# Mutating a minibinder against an IS110 family transposase

The target is an IS110 family transposase from Streptomyces, possibly a single domain of it: MTQPTRPRHHPAAPSEDVVLGVATHKDAHVAAVATVTGARLDTRSFHATRNGYRKLLAWARSSGRLRRAGIECTGSYGAALTRYQHSEGITVIEVN

The starting binder is a 73-residue minibinder: PSNLVDRALNTFVRLTNKIGEKAEAEGGSGTIIKADEDHEEYRLAMRMIKRFLFGDAEDDEEEAAAAAKKAKQ

Modelled complex:
Amino acid sequence: MTQPTRPRHHPAAPSEDVVLGVATHKDAHVAAVATVTGARLDTRSFHATRNGYRKLLAWARSSGRLRRAGIECTGSYGAALTRYQHSEGITVIEVN
Amino acid sequence: PSNLVDRALNTFVRLTNKIGEKAEAEGGSGTIIKADEDHEEYRLAMRMIKRFLFGDAEDDEEEAAAAAKKAKQ
Repeated sequence: MTQPTRPRHHPAAPSEDVVLGVATHKDAHVAAVATVTGARLDTRSFHATRNGYRKLLAWARSSGRLRRAGIECTGSYGAALTRYQHSEGITVIEVN
Repeated sequence: PSNLVDRALNTFVRLTNKIGEKAEAEGGSGTIIKADEDHEEYRLAMRMIKRFLFGDAEDDEEEAAAAAKKAKQ
């Protein structure tokens, strides 16, 4: 078995840049991840809970390199998610 | 409607990066920006994405109409 290639990278995560959009609601947050070209990769819904926040961010990061998110907030429903993503190093744009 | 969704998604991605890059230059990575009246194009794109991508993934209109009719019965 020969693999004389030049392994320069560790494909631990997709290297493609993605952007996250979230619509927040009382009981659930619906999210979409898109590439920088604007092509939609996926959408998924998460419970509006601390576990849901973690799963949402993990899902978004599994889709690509996530640095920035837009979060549509109704009242205070998006505040906890915004703070969580901020604490994880994401640049967050809050939209009301 | 797919053309509107594609345009809204492109605008959303472009402006998320543009607004975020500007804020990061001022406050560093991982900052929080509140979109306001100066970000109206971004707000509209977000609302369109919410309506078409998230609403289409669920039968929200059917659910709302069914709830209204159930209340009248």

The site lies mostly on the target's strands. The binder's first helix lies across target V19, G21, G70 and R68, and its second reaches target A23, E72 and V95. Between the helices, a short binder strand and its flanking loops pair with the backbone of target V92 and E94.

All structures and binding effects here come from computation, not laboratory measurement. Mutated positions always belong to the binder, and the starting design is the first running best.

## F to V at position 12, I to L at position 33

Suppose someone swaps in these two residues. Is that an upgrade for binding?

Prediction: No, a large downgrade. Binder F12 spans target V19, L20, G21 and G70, whereas valine reaches only G21. The pose shifts, and position 33 loses its backbone hydrogen bonds to target V92 and E94. Glycines leave room that a ring can fill, so shrinking F12 plausibly contributes.

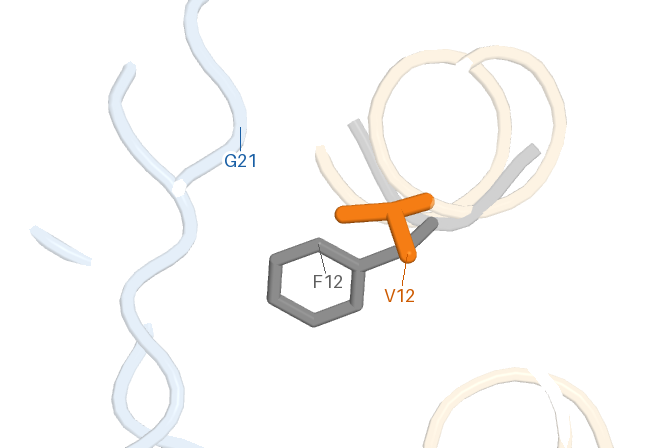
F to V at position 12 near target G21, with the old side chain gray, the new one orange and target residues blue. Dashes in these pictures mark polar contacts in a single prediction; some don't hold up in repeat predictions, and the text doesn't count them.

## F to Y at position 12, T to W at position 31

Does binding survive this pair intact?

Prediction: No, it weakens greatly. Binder Y12 gives up target G70 but hydrogen-bonds to the backbone of L20 and G21. Binder W31 keeps its backbone bond to target V92 and leans on H86, which loses its hydrogen bond to binder G30. The bulky tryptophan may disturb this loop.

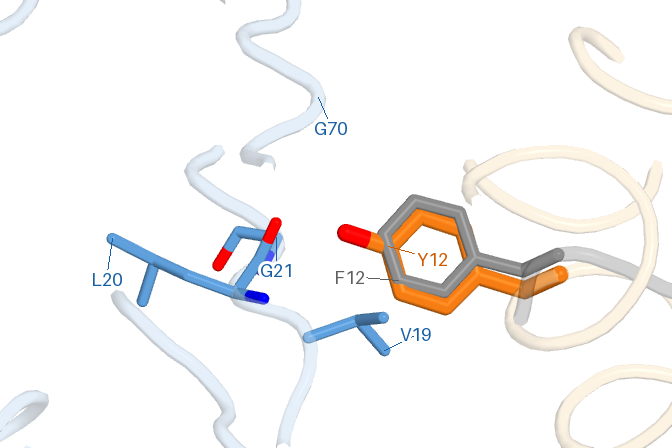
F to Y at position 12, with target V19, L20, G21 and G70.

## F to Y at position 12, V to A at position 13

Give a verdict on this design: tighter, looser, or the same binding?

Prediction: About the same. Binder Y12 hydrogen-bonds to the backbone of target L20 and G70, while the smaller A13 keeps target V36 but loses V19. Tyrosine can apparently be accommodated, which casts suspicion on W31 in the previous design.

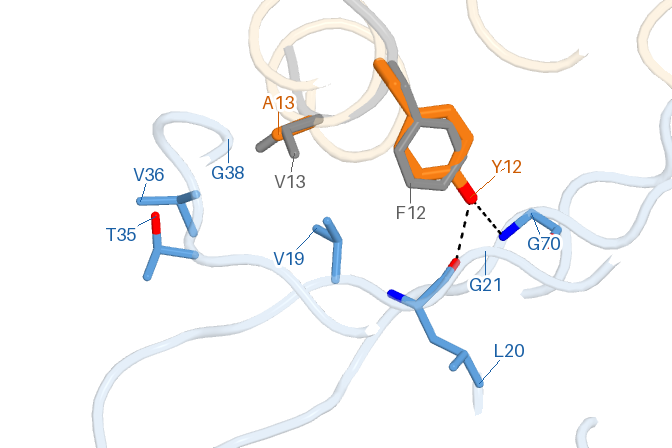
F to Y at position 12 and V to A at position 13, with target V19, L20, V36 and G70.

## N to Q at position 10, I to W at position 19, I to F at position 32

Can these mutations be regarded as beneficial for engaging the target?

Prediction: No, they are strongly detrimental. Binder Q10 makes no lasting contact, and W19 adds target V95 to I93. Binder F32 keeps target T82 but trades H86 and E94 for V92. Elsewhere, binder E24 loses its hydrogen bond to target T91. The larger rings may unsettle the fit along the strand.

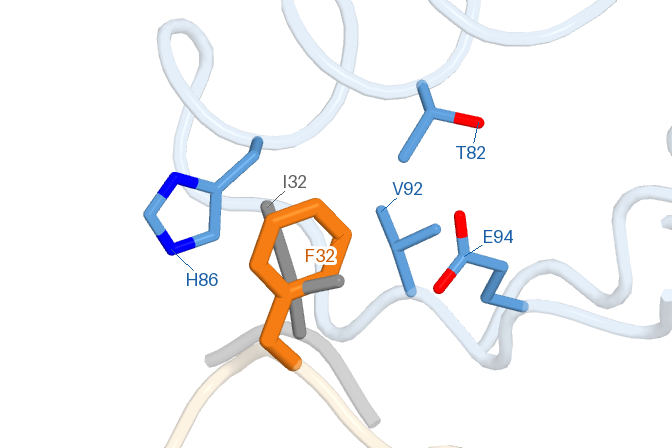
I to F at position 32, with target T82, H86, V92 and E94.

## I to Q at position 33, K to Y at position 34

Does this design bind worse than the running best?

Prediction: Yes, much worse. Binder I33 pairs with target V92 and E94, and K34 rests against E94. Neither replacement keeps a stable contact, and the binder repositions. Losing the strand pairing probably matters, though either mutation could cause it.

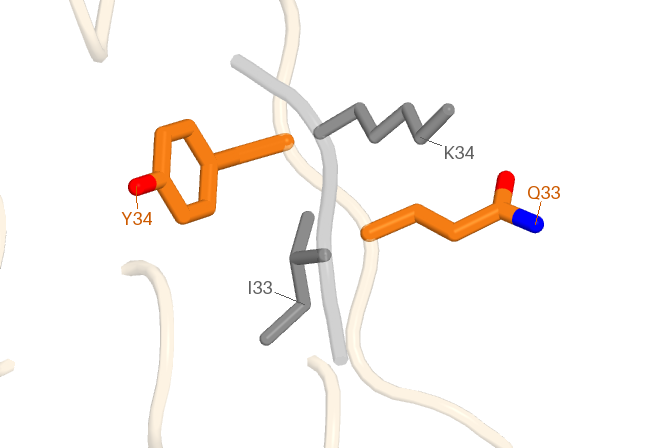
I to Q at position 33 and K to Y at position 34, with no target residue close enough to draw.

## N to Q at position 17, E to Y at position 24

Determine whether binding rises after these mutations.

Prediction: No, it falls steeply, and the model cannot place the binder reliably. In the running best, binder N17 hydrogen-bonds to target R68, while E24 forms a salt bridge with R68 and a hydrogen bond with target T91. Neutral tyrosine cannot supply that bridge, a likely cost.

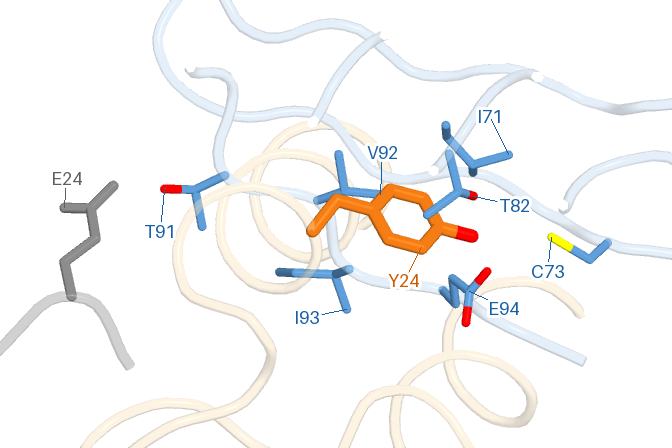
E to Y at position 24, overlaid on the earlier pose with target T91, V92 and I93.

## T to Y at position 16, E to Y at position 24, G to Y at position 30

Suppose someone installs all three tyrosines. Is that an upgrade?

Prediction: No, a severe downgrade, with no trustworthy bound arrangement. Binder T16 normally nestles among target V19, R68, A69 and I93, and G30 bonds through its backbone to target H86 and T91. Large rings may crowd both places, and the E24 salt bridge is removed again.

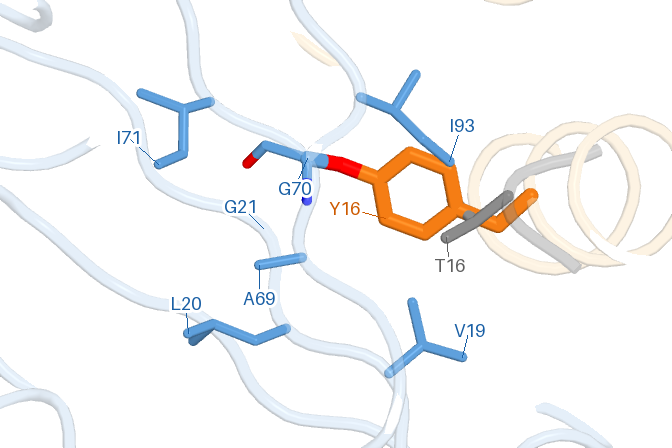
T to Y at position 16, with target V19, A69, G70 and I93.

## N to V at position 17, I to F at position 32, R to Q at position 43

Does binding come through these mutations intact?

Prediction: No, it weakens sharply, and the binder's placement is uncertain. Valine lacks the amide with which binder N17 bonds to target R68. Binder I32 and R43, which touch target H86 and V95 respectively, also change. F32 has now appeared in two much weaker designs, but never alone.

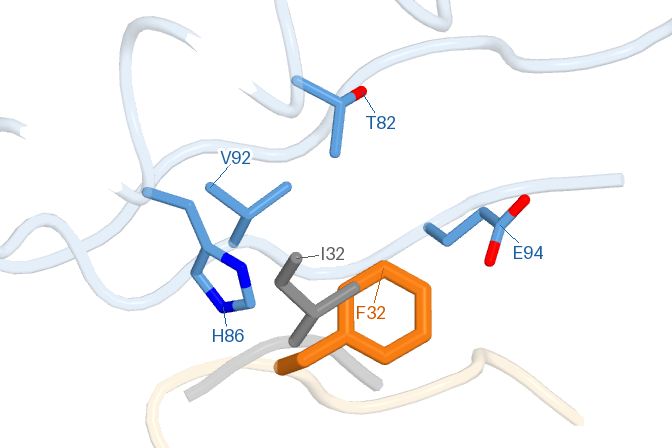
I to F at position 32, with target T82, H86, V92 and E94.

## E to W at position 21, F to E at position 54

What is the verdict here: tighter, looser, or the same?

Prediction: About the same. Binder W21 only grazes target R68, which E21 lies against. Binder E54 exchanges the ring's contacts with target A23, V30, A31 and A32 for a hydrogen bond to H25. That polar contact may offset the lost packing.

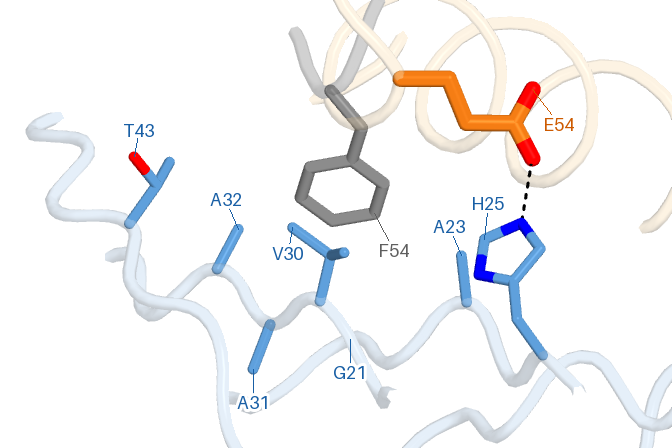
F to E at position 54, with target A23, H25, V30 and A32.

## E to I at position 21, E to Q at position 24, K to R at position 50

Are these mutations beneficial for engaging the target?

Prediction: No, they are highly detrimental. The pose changes, and binder I21 and Q24 merely brush target R68. Binder R50 retains the salt bridge to target E72 but loses A23. Glutamine resembles glutamate in shape, so the missing charge at position 24 is a reasonable suspect.

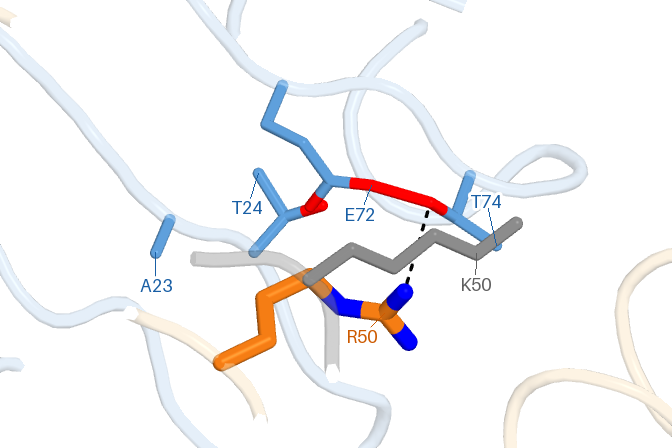
K to R at position 50, with target A23, T24 and E72.

## L to W at position 9, V to L at position 13, N to Q at position 17

Is this design a worse binder than the running best?

Prediction: No, it binds better. Where binder L9 touches only target A34, W9 covers G21, V22, A23, A32 and L41. Binder L13 keeps target V19 and trades V36 for L20 and A32. Binder Q17 preserves the hydrogen bond to target R68 and picks up V36, while F12 moves from target V19 and L20 toward V95.

Larger nonpolar side chains seem to cover this face of small residues more fully, although the credit belongs to the three mutations together. This design becomes the running best.

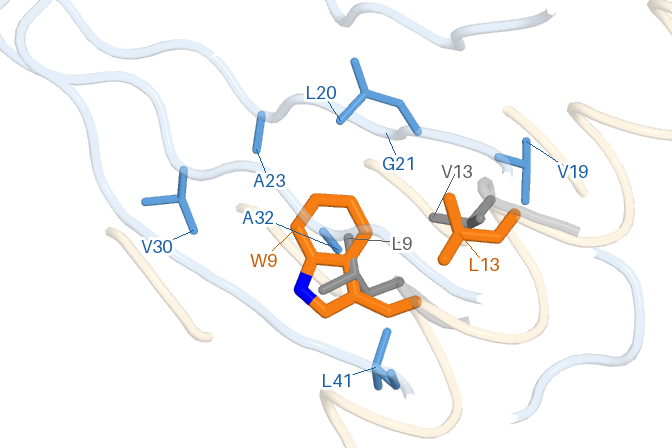
L to W at position 9 and V to L at position 13, with target V19, G21, A23, A32 and L41.

## F to Y at position 12, E to R at position 21, F to Y at position 54

Determine whether binding rises with this combination.

Prediction: No, it stays about flat. Binder Y12 keeps target G21, G70 and V95 and adds a hydrogen bond to the G70 backbone. Binder R21 puts a positive charge beside target R68, and Y54 keeps target H25 but loses A23 and V30. Gains and losses may cancel.

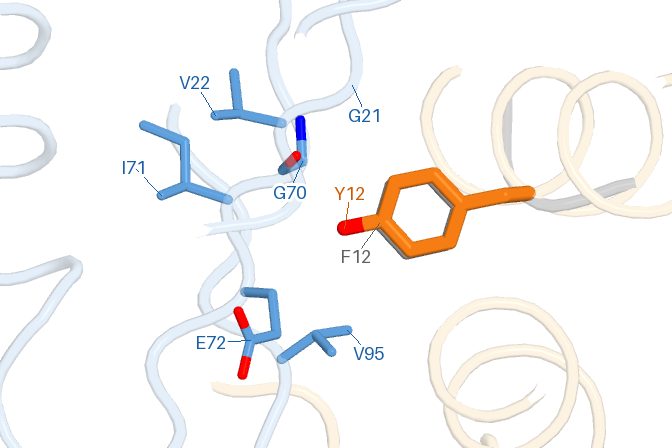
F to Y at position 12, with target G21, G70 and V95.

## T to V at position 16, K to R at position 34

Suppose someone makes these two conservative swaps. Are they an upgrade?

Prediction: No, a downgrade. Binder V16 keeps target V19 and A69 and adds G70, but R34 holds target E94 only faintly, unlike lysine. Binder E24 also loses its hydrogen bond to target T91. Even similar side chains may nudge neighbouring contacts out of line.

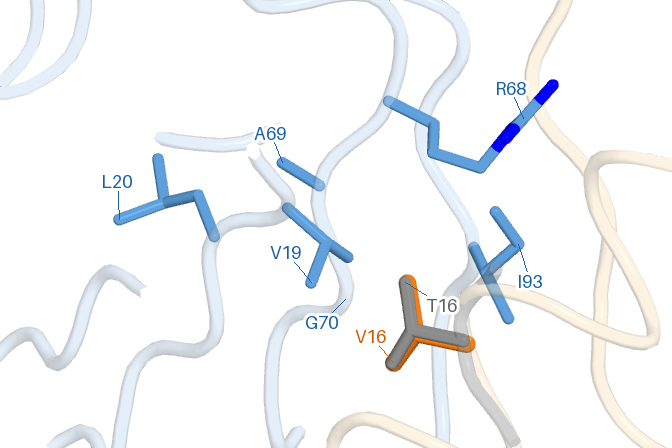
T to V at position 16, with target V19, A69 and G70.

## I to L at position 33, R to Y at position 43

Does binding survive these mutations undiminished?

Prediction: No, it weakens. Binder L33 retains the strand pairing and its contact with target I93. Binder Y43 still touches target V95 but lacks arginine's hydrogen bond to the N96 backbone, which may explain part of the loss. Since leucine can hold the pairing here, V12 looks the likelier cause of the first design's shift.

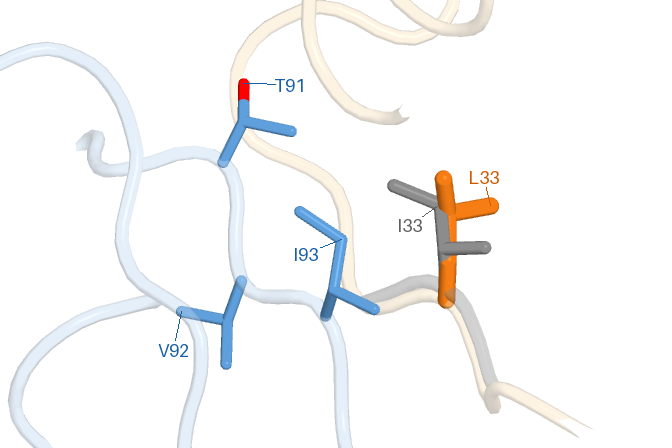
I to L at position 33, with target T91, V92 and I93.

## W to V at position 9, G to S at position 30, E to L at position 62

Give a verdict on this trio: tighter, looser, or the same?

Prediction: Looser. Binder V9 leaves tryptophan's broad patch and touches only target R40. Binder S30 rests on target T91 but loses glycine's backbone bonds to H86 and T91. Position 62 stays off the interface, so the other two mutations are the likelier causes.

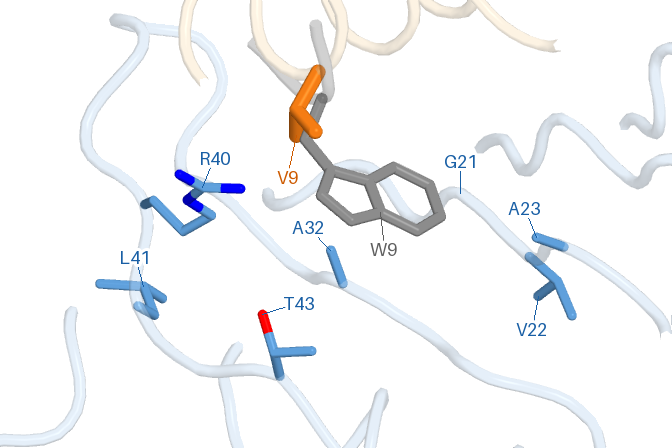
W to V at position 9, with target G21, A23, A32, R40 and L41.

## N to L at position 10, I to R at position 33

Can this pair be regarded as beneficial for engaging the target?

Prediction: Yes, it is beneficial. Binder L10 settles against target G38 and L41, which asparagine hardly reaches, and L13 gains target V33 and A34. Binder R33 keeps isoleucine's backbone bonds and its contact with target I93. The added nonpolar packing may explain the gain, but neither mutation is tested alone. This design becomes the running best.

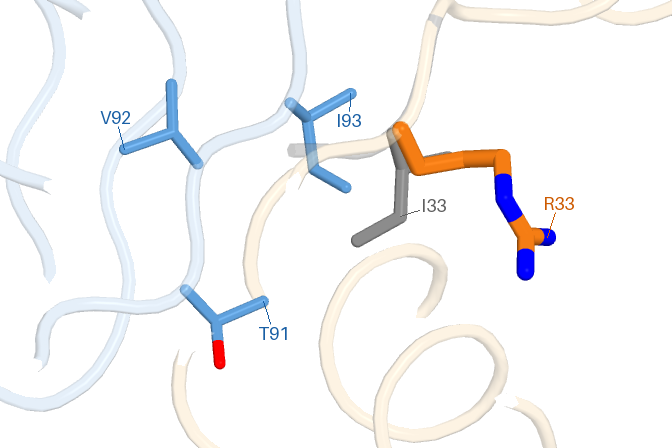
I to R at position 33, with target T91, V92 and I93.

## D to E at position 6, E to Q at position 24, K to L at position 50

Do these mutations make a worse binder than the running best?

Prediction: Yes, a far worse one, for which no dependable pose emerges. The mutations remove two salt bridges, binder E24 to target R68 and binder K50 to target E72, and lengthen the side chain beside target L41. Losing both charged anchors is the most plausible explanation.

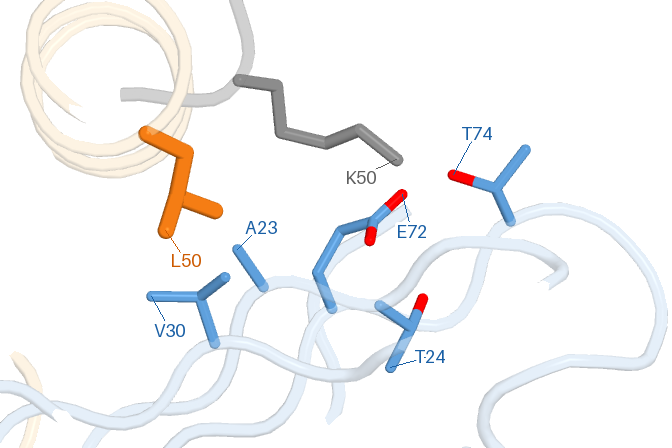
K to L at position 50, overlaid on the earlier pose with target A23, T24 and E72.

## L to F at position 10, G to N at position 20, F to N at position 54

Determine whether binding rises in this design.

Prediction: No, it drops greatly, and the modelled placement is unreliable. Binder G20 sits just within reach of target R68, T91 and I93, so an added side chain may not fit. F10 may also crowd target G38 and L41. Binder N54 removes the ring beside target A23, H25 and V30, but the earlier tolerance of glutamate there makes it a weaker suspect.

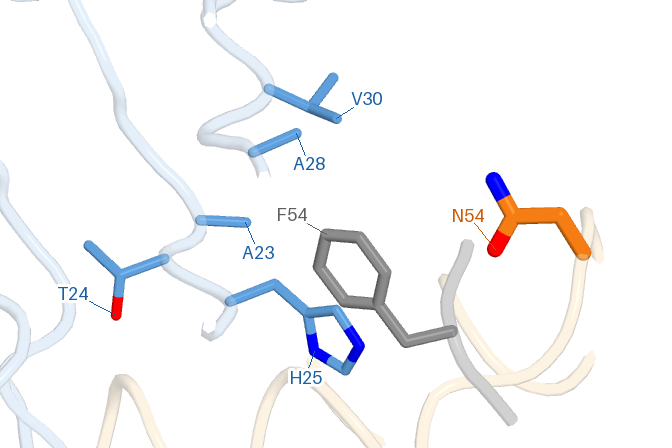
F to N at position 54, overlaid on the earlier pose with target A23, H25 and V30.

## The best design

The best design carries L to W at position 9, N to L at position 10, V to L at position 13, N to Q at position 17 and I to R at position 33. It is predicted to bind better than the starting design, with a confidently modelled interface.

Its sequence is: PSNLVDRAWLTFLRLTQKIGEKAEAEGGSGTIRKADEDHEEYRLAMRMIKRFLFGDAEDDEEEAAAAAKKAKQ

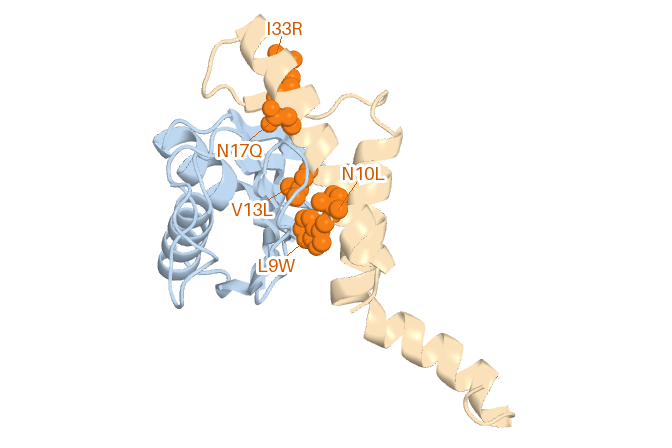
The final complex, with the target pale blue, the binder pale orange and side chains that differ from the start as orange spheres.

## What this target wants from a binder

The predictions favor large nonpolar side chains on the binder's first helix: tryptophan at 9, leucines at 10 and 13, and phenylalanine or tyrosine at 12. Together they cover the target face around V19, G21, A32 and L41.

They also favor polar anchors around that patch. Binder Q17 and E24 hold target R68, and binder K50 pairs with target E72. Every design that replaces E24 is predicted to bind far worse, although each carries other mutations too.

Binder positions 31 to 35 should keep their backbone pairing with target V92 and E94. That pairing can persist with isoleucine, leucine or arginine at 33, and the best design retains G30, T31, I32 and K34 beside it. Positions 21 and 54 appear more forgiving.

On this evidence, all of it from combined mutations, avoid shrinking positions 9 and 12, neutralizing the charged anchors, adding a side chain at G20 or G30, and putting bulky rings at 16, 19, 31 or 32.